# Designing a nanobody against a Corynebacterium cupin domain protein

The target is a cupin domain protein from Corynebacterium.

Target sequence: MSTPMNILQVLKDAPPAQPARPRPAVKRLLQGDGANLIVFTFSPGQSLPDHQAAHPIVVQCLSGSLDFGCDGEKVRLEPGTLIHLPDHVVHRVDCPADSEGEAVLLLSMLTGERHP

Starting nanobody, numbered sequentially along the chain: QVQLVESGGGVVQTGDSLMLSCTVSGHTSSIAGMGWFRQTPRKQREFVAAIVSKSGSTIYGNSVKGRFTVSRDNAKNMVYLRMNSLKPEDTAVYFCAVDRLTDVFVTIPDFYDYWGQGTQVTVSS

This is the structural model for those sequences.
Amino acid sequence: MSTPMNILQVLKDAPPAQPARPRPAVKRLLQGDGANLIVFTFSPGQSLPDHQAAHPIVVQCLSGSLDFGCDGEKVRLEPGTLIHLPDHVVHRVDCPADSEGEAVLLLSMLTGERHP
Amino acid sequence: QVQLVESGGGVVQTGDSLMLSCTVSGHTSSIAGMGWFRQTPRKQREFVAAIVSKSGSTIYGNSVKGRFTVSRDNAKNMVYLRMNSLKPEDTAVYFCAVDRLTDVFVTIPDFYDYWGQGTQVTVSS
Repeated sequence: MSTPMNILQVLKDAPPAQPARPRPAVKRLLQGDGANLIVFTFSPGQSLPDHQAAHPIVVQCLSGSLDFGCDGEKVRLEPGTLIHLPDHVVHRVDCPADSEGEAVLLLSMLTGERHP
Repeated sequence: QVQLVESGGGVVQTGDSLMLSCTVSGHTSSIAGMGWFRQTPRKQREFVAAIVSKSGSTIYGNSVKGRFTVSRDNAKNMVYLRMNSLKPEDTAVYFCAVDRLTDVFVTIPDFYDYWGQGTQVTVSS
């Protein structure tokens, strides 16, 4: 049985930065089977303050770097680092004000059970 | 594009229950999640509860967890807030809001695109 492919060019399709705002630009790339894929473009100084999701998430920085905060710890997110969180875990993401440029974050929200 | 109308507010006594409803109309196929916020004079809007449209998964604010239940009727395009064991501190204008973009993982009002007009809930001592 074949499954239709959804092909995404995440860096090409990332939203333009909105540096005048406190929050990153956001775009939903896919509302798919078992996952929702959302991309953020951060400018220096922007943040997603403490928040949580109703589903488990995987976050990756695809370009630039970001600070990821959870449970009082801070982790630098760079390309090649991936963070998984269970549902309902409070976390935050910051692009430092002294960052050299924009950062792109891909969020994968794991919304469901996969079927065989 | 999307219109939201809250109903069910009113004046009740401490310990009472109340159910709020939110009717969602217009271009509803793009809605990722639906939430309830509340506001008292001179305070920021406080997150109350949210439900993810497709999965039905829920998030609750700490001040209401265990007392309030959010639910959805997809066939009627309605979302509900059942409020039990009401306290004077629950007195507020309650707003329904929709999240088109981020699937309710964010409890921050900035990510909700559409808001209702609000319905007053007053809890007497």

Every structure and effect on binding here is a computed estimate, and none has been measured.

## Variant 1

Problem: How does the nanobody fare with serine 57 to methionine in CDR2, plus aspartate 103 to threonine and valine 104 to histidine in CDR3?

Solution: It ranks worse, so the starting design remains the incumbent. The new His104 hydrogen-bonds to target His51 and His91, and Met57 rests against target Ala54 and His55. However, Thr103 gives up aspartate's salt bridge to target Arg28 and hydrogen bond to Asn36, losses that may outweigh those gains.

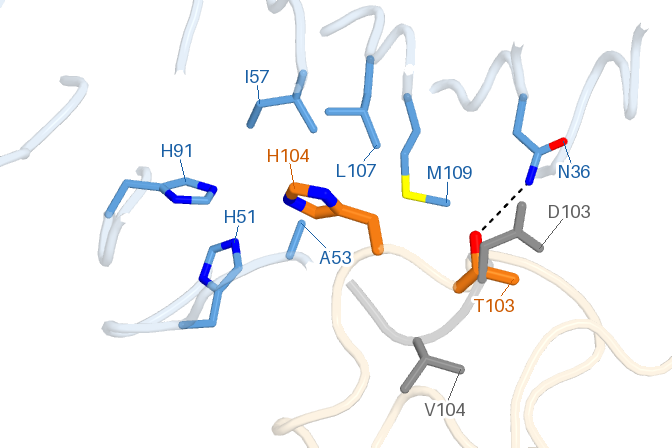
Valine 104 to histidine and aspartate 103 to threonine near target Asn36, His51 and His91, with old side chains gray, new ones orange and target residues blue. Dashes in these pictures mark polar contacts in a single prediction; some don't hold up in repeat predictions, and the text doesn't count them.

## Variant 2

Problem: What follows from valine 104 to isoleucine and threonine 107 to isoleucine, both in CDR3?

Solution: The variant ranks worse than the incumbent. Both original residues only graze the target around Gln52, and with the isoleucines no reliable pose emerges. Such light contacts do not explain the decline.

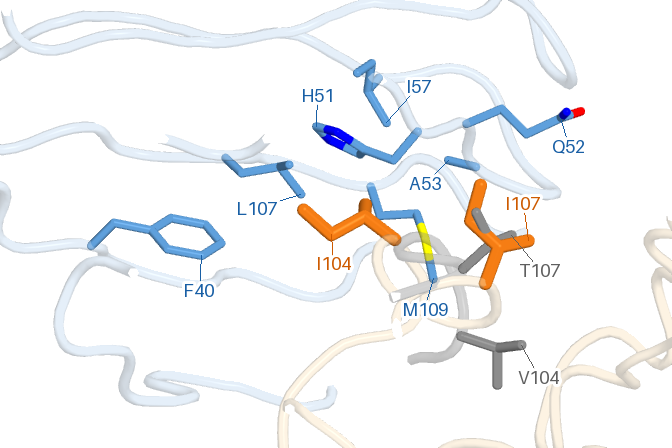
Valine 104 to isoleucine and threonine 107 to isoleucine, overlaid on the earlier pose near target His51 and Gln52.

## Variant 3

Problem: Take alanine 32 to valine in CDR1, with serine 55 to glycine and isoleucine 59 to valine in CDR2. Where does this rank?

Solution: It ranks worse. Glycine lacks the hydroxyl that bonds to target His55, and the shorter Val59 no longer reaches target Ala53. Binder Lys54 gains a hydrogen bond to the backbone of target Gly32, apparently too little compensation.

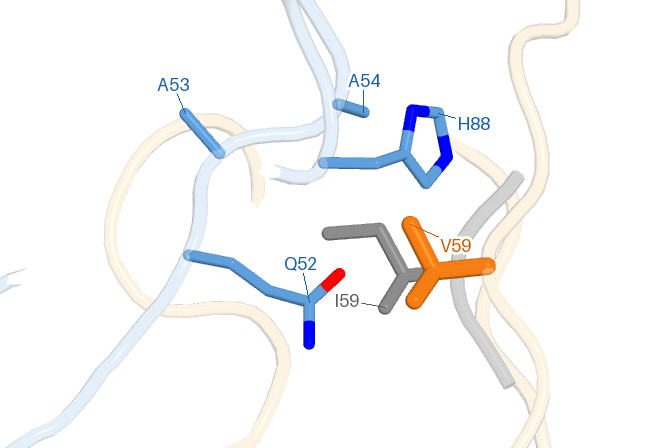
Isoleucine 59 to valine beside target Gln52, Ala53, Ala54 and His88.

## Variant 4

Problem: What do phenylalanine 105 to histidine and aspartate 110 to glycine do in CDR3?

Solution: This pair ranks far worse, with no dependable placement on the target. In the incumbent, Phe105 lies against target Phe40 and His51, while Asp110 meets target Arg23. A more polar ring may suit the first site poorly, and glycine removes a negative charge beside the arginine.

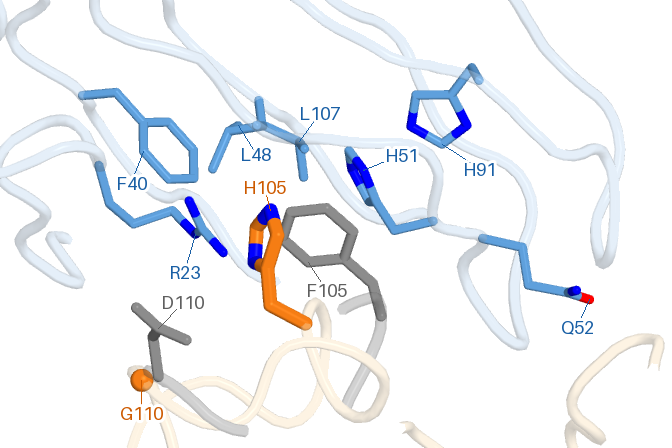
Phenylalanine 105 to histidine and aspartate 110 to glycine, with target Arg23, Phe40 and His51.

## Variant 5

Problem: How does isoleucine 59 to proline combine with phenylalanine 105 to tyrosine?

Solution: The result ranks far worse, and its pose is uncertain. The incumbent's Ile59 covers target Gln52, Ala53, Ala54 and His88. Proline may distort that stretch of CDR2, while tyrosine could push a hydroxyl toward the nonpolar target Phe40. Either could be responsible.

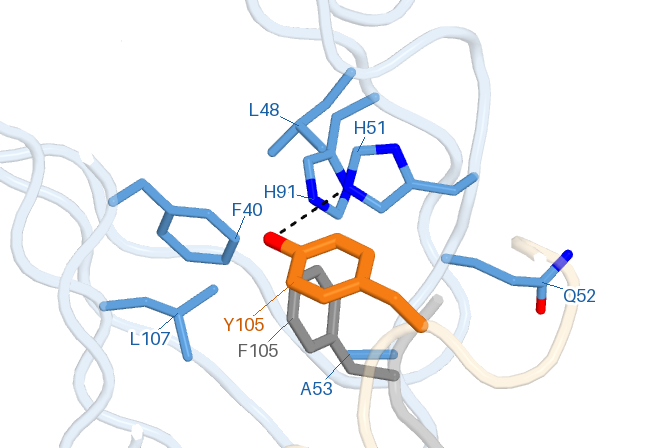
Phenylalanine 105 to tyrosine near target Phe40, Leu48 and His51.

## Variant 6

Problem: Suppose CDR3 takes threonine 102 to arginine and isoleucine 108 to valine. What happens?

Solution: The design ranks far worse and cannot be placed with confidence. In the incumbent, Thr102 brushes target Ile38 and Ile108 leans on target His51. A long, charged arginine plausibly fits badly beside that hydrophobic strand residue, and valine offers the histidine less surface.

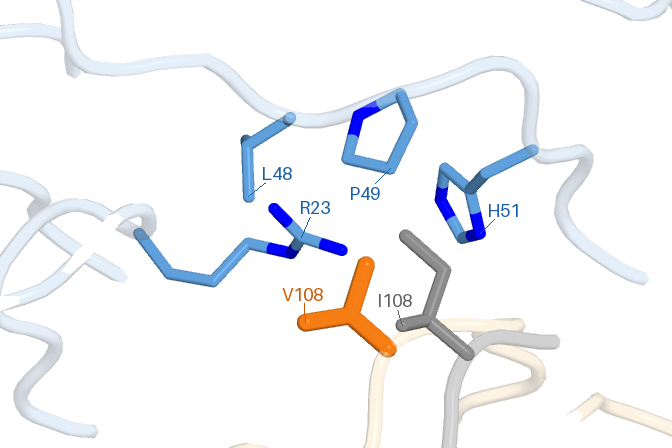
Isoleucine 108 to valine beside target Leu48, Pro49 and His51.

## Variant 7

Problem: What comes of serine 55 to aspartate, valine 104 to tyrosine and phenylalanine 105 to leucine?

Solution: This variant ranks better and becomes the incumbent, carrying all three mutations forward. Where valine hardly meets the target, Tyr104 nestles among target Ile38, Phe40, Ala53, Ile57 and Leu107 and hydrogen-bonds to His51 and His91. A ring tipped with a hydroxyl suits such a hydrophobic pocket with polar partners.

Binder Leu105 contacts target Val26, Phe40 and Leu48, and binder Asp55 keeps the hydrogen bond to target His55. Tyrosine changes the contacts most, but the gain belongs to the trio.

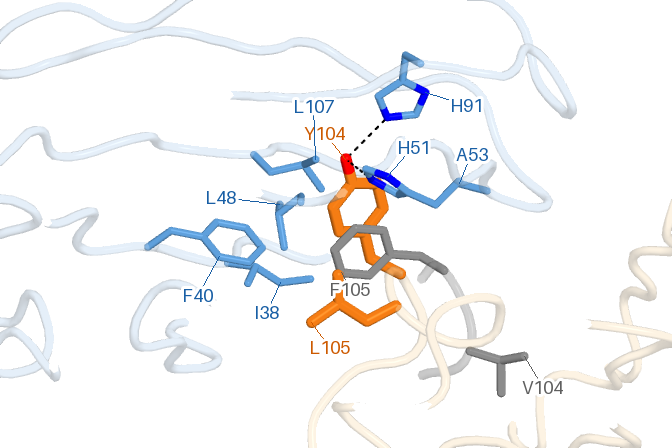
Valine 104 to tyrosine and phenylalanine 105 to leucine among target Phe40, Leu48, His51 and His91, with the old binder overlaid on the new pose.

## Variant 8

Problem: Where do lysine 54 to threonine, isoleucine 59 to leucine and threonine 102 to methionine leave the design?

Solution: It ranks worse than the new incumbent. Leu59 keeps isoleucine's partners, but the short Thr54 loses most of lysine's contact with target Gln31. Met102 reaches target Val26 as well as Ile38, while binder Tyr104 loses its own contact with that isoleucine, perhaps through crowding.

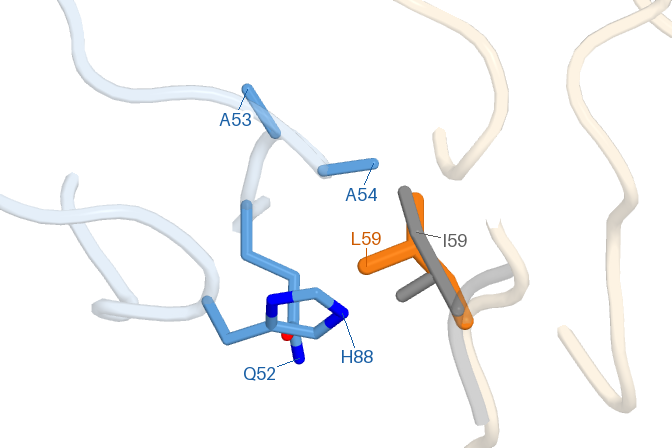
Isoleucine 59 to leucine with target Gln52, Ala53, Ala54 and His88.

## Variant 9

Problem: What about serine 57 to tyrosine, threonine 58 to methionine and aspartate 110 to isoleucine?

Solution: Together they rank far worse, leaving the pose unresolved. In the incumbent, Ser57 hydrogen-bonds to target His55, Thr58 makes a backbone hydrogen bond to target His88, and Asp110 forms a salt bridge with target Arg23. Isoleucine cannot keep that bridge, and the bulkier CDR2 residues may disturb both hydrogen bonds.

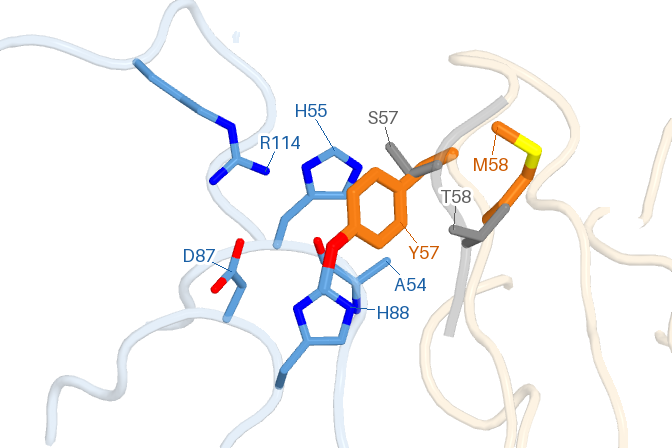
Serine 57 to tyrosine and threonine 58 to methionine near target His55 and His88.

## Variant 10

Problem: How do serine 57 to asparagine and threonine 102 to glycine compare with the incumbent?

Solution: They rank worse. Asn57 fails to reproduce serine's hydrogen bond to target His55, and Gly102 has no side chain to lay against target Ile38. Binder Ile59, Tyr104 and Leu105 also shed contacts, suggesting a wider loosening.

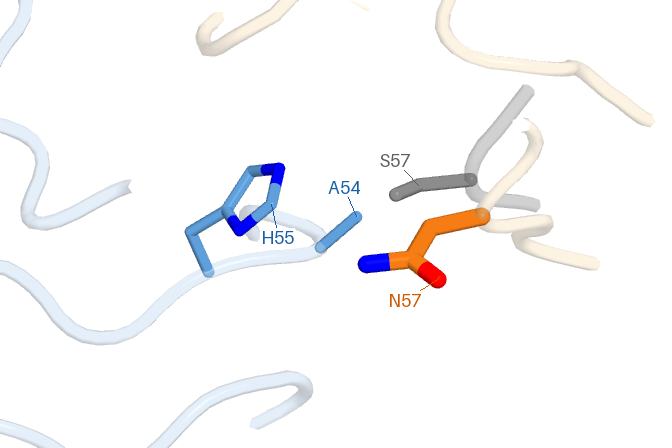
Serine 57 to asparagine beside target Ala54 and His55.

## Variant 11

Problem: What is the effect of arginine 100 to lysine and isoleucine 108 to leucine in CDR3?

Solution: The variant ranks better, and both mutations join the incumbent. Lys100, like arginine, only skims target Arg28. Leu108 holds on to target Pro49 and His51 but lets go of Leu48, while binder Leu101 gains contact with target Val26. A subtle settling of the loop may explain the improvement.

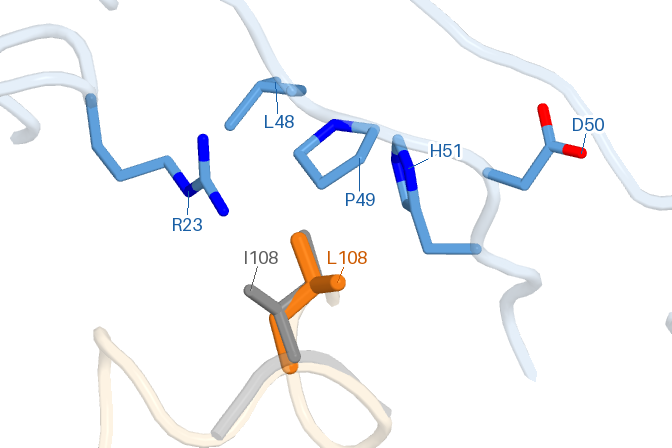
Isoleucine 108 to leucine near target Leu48, Pro49 and His51.

## Variant 12

Problem: Consider threonine 107 to proline, leucine 108 to serine and phenylalanine 111 to leucine. Which way does the ranking move?

Solution: This design ranks far worse and yields no trustworthy pose. The incumbent's Leu108 covers target Pro49 and His51, and its Phe111 spans target Arg23, Val26 and Leu48. Smaller side chains probably thin this packing, while proline may bend CDR3 near target Gln52.

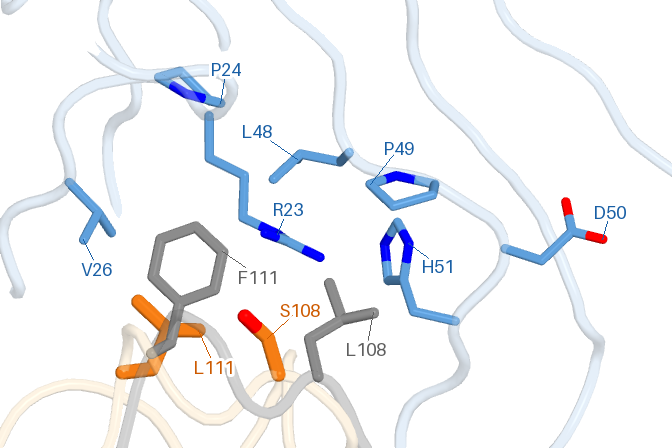
Phenylalanine 111 to leucine and leucine 108 to serine, with target Arg23, Val26, Pro49 and His51.

## Variant 13

Problem: What happens with isoleucine 59 to leucine, tyrosine 104 to arginine and leucine 105 to phenylalanine?

Solution: The combination ranks far worse, and its position on the target is unclear. Arginine would bring a positive charge into the largely hydrophobic pocket where tyrosine bonds to target His51 and His91. That is a plausible cause, since the other two residues appear in earlier designs with defined poses, but it is not tested alone.

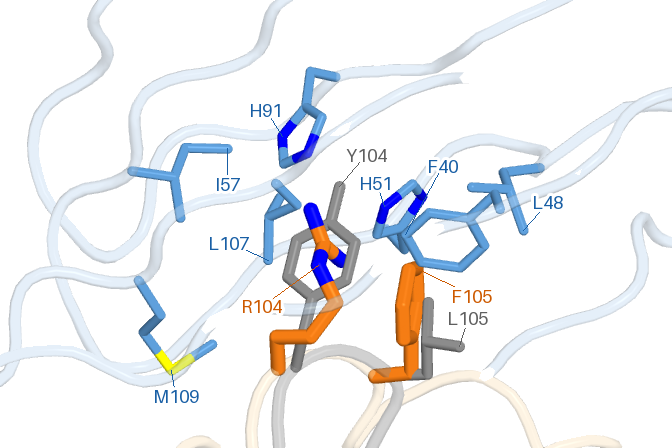
Tyrosine 104 to arginine and leucine 105 to phenylalanine near target Phe40, His51 and His91.

## Variant 14

Problem: How does the design respond to threonine 102 to tyrosine and tyrosine 104 to leucine?

Solution: It ranks far worse, and the pose shifts. Leu104 still touches target Ile38 and Phe40 but cannot hydrogen-bond to the pocket's histidines. Tyr102 meets target Val26 instead of Ile38. Despite new contacts from binder Val106 and Thr107, a tyrosine elsewhere in the loop seems no substitute for one in the pocket.

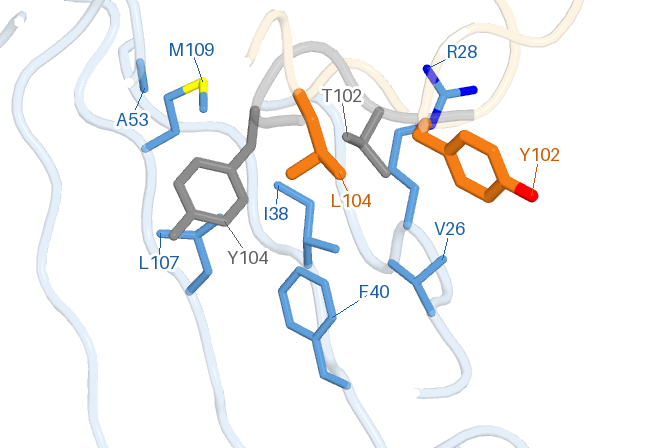
Tyrosine 104 to leucine and threonine 102 to tyrosine, with target Val26, Ile38 and Phe40.

## Variant 15

Problem: Where does aspartate 55 to serine, paired with leucine 101 to tryptophan, place the nanobody?

Solution: Against the incumbent, it ranks far worse. Ser55 preserves the hydrogen bond to target His55, but Trp101 loses leucine's packing with target Val26 and its backbone hydrogen bond to Arg28. The indole may be too bulky for this strand, although losing aspartate's charge could also matter.

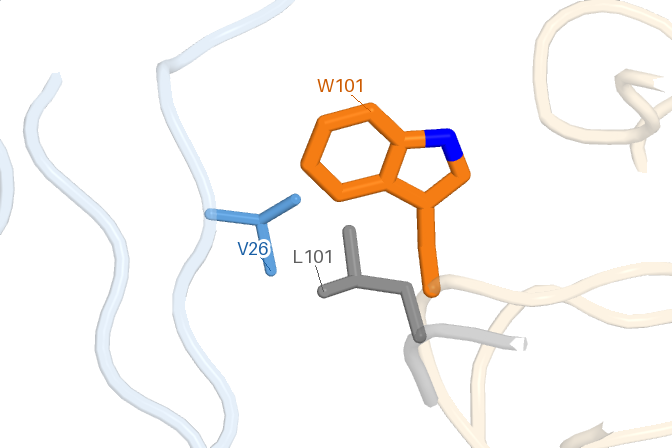
Leucine 101 to tryptophan beside target Val26.

## Variant 16

Problem: What results from valine 52 to isoleucine in CDR2 and aspartate 99 to leucine in CDR3?

Solution: The design ranks better and takes over as incumbent. The longer Ile52 settles against target Ala54, which valine only grazes. Binder position 99 has no stable target contact before or after. Meanwhile, binder Asp103 loses its hydrogen bond to target Asn36, and binder Leu105 leaves target Leu48, so the contacts explain the gain only partly.

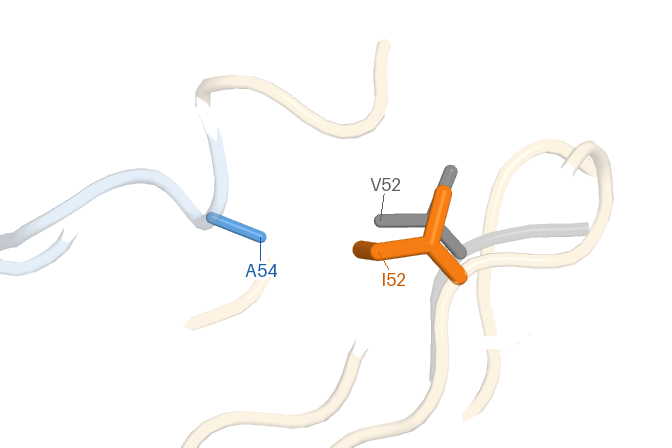
Valine 52 to isoleucine beside target Ala54.

## Variant 17

Problem: How do leucine 105 to valine, leucine 108 to serine and phenylalanine 111 to isoleucine fare?

Solution: They rank far worse, without a convincing pose, and the incumbent stands. All three mutations shrink side chains that together cover target Arg23, Val26, Phe40, Leu48, Pro49 and His51. Too little nonpolar surface may remain to seat CDR3.

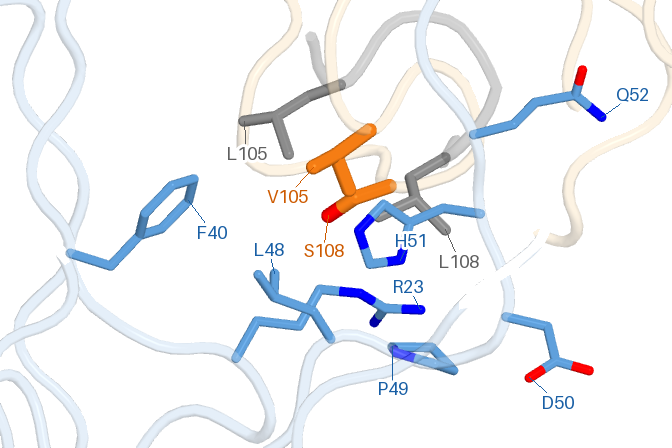
Leucine 105 to valine and leucine 108 to serine near target Phe40, Pro49 and His51.

## What the predictions favor

The best design overall is variant 16, which ranks far better than the start and has a confidently predicted interface. It combines the mutations of variants 7, 11 and 16.

Final sequence: QVQLVESGGGVVQTGDSLMLSCTVSGHTSSIAGMGWFRQTPRKQREFVAAIISKDGSTIYGNSVKGRFTVSRDNAKNMVYLRMNSLKPEDTAVYFCAVLKLTDYLVTLPDFYDYWGQGTQVTVSS

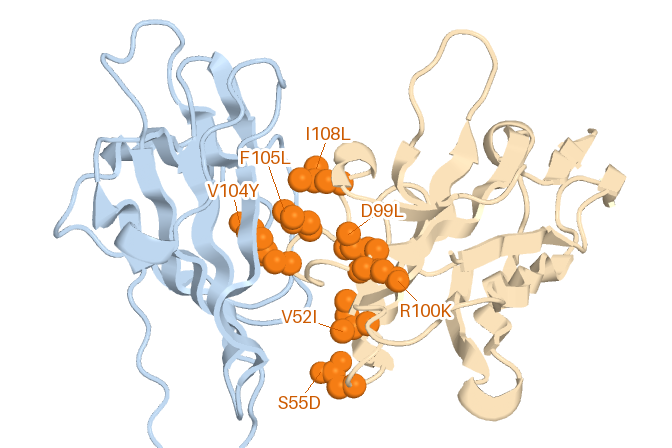
The whole final complex, with the target pale blue, the binder pale orange and side chains that differ from the start as orange spheres.

The predictions favor tyrosine at binder position 104, filling the pocket lined by target Phe40, Ile57 and Leu107 while hydrogen-bonding to His51 and His91. Around it they favor hydrophobic CDR3 side chains: Leu101 on target Val26, Leu105 on target Phe40, Leu108 on target Pro49 and His51, and Phe111 across target Arg23, Val26 and Leu48. The binder's compact Thr102 suits target Ile38, its Asp103 rests on target Met109, and its Asp110 pairs with target Arg23.

In CDR2, the modelled preference is for isoleucines at 52 and 59 around target Ala54, a small hydrogen-bonding residue at 55 for target His55, and a preserved backbone hydrogen bond from Thr58 to target His88.

Because the mutations come in groups, the cautions are inferences. The predictions argue against replacing the binder's Tyr104 or Asp110, shrinking its residues at 105, 108 and 111, adding bulk at 101 or 102, and putting proline into its contact loops.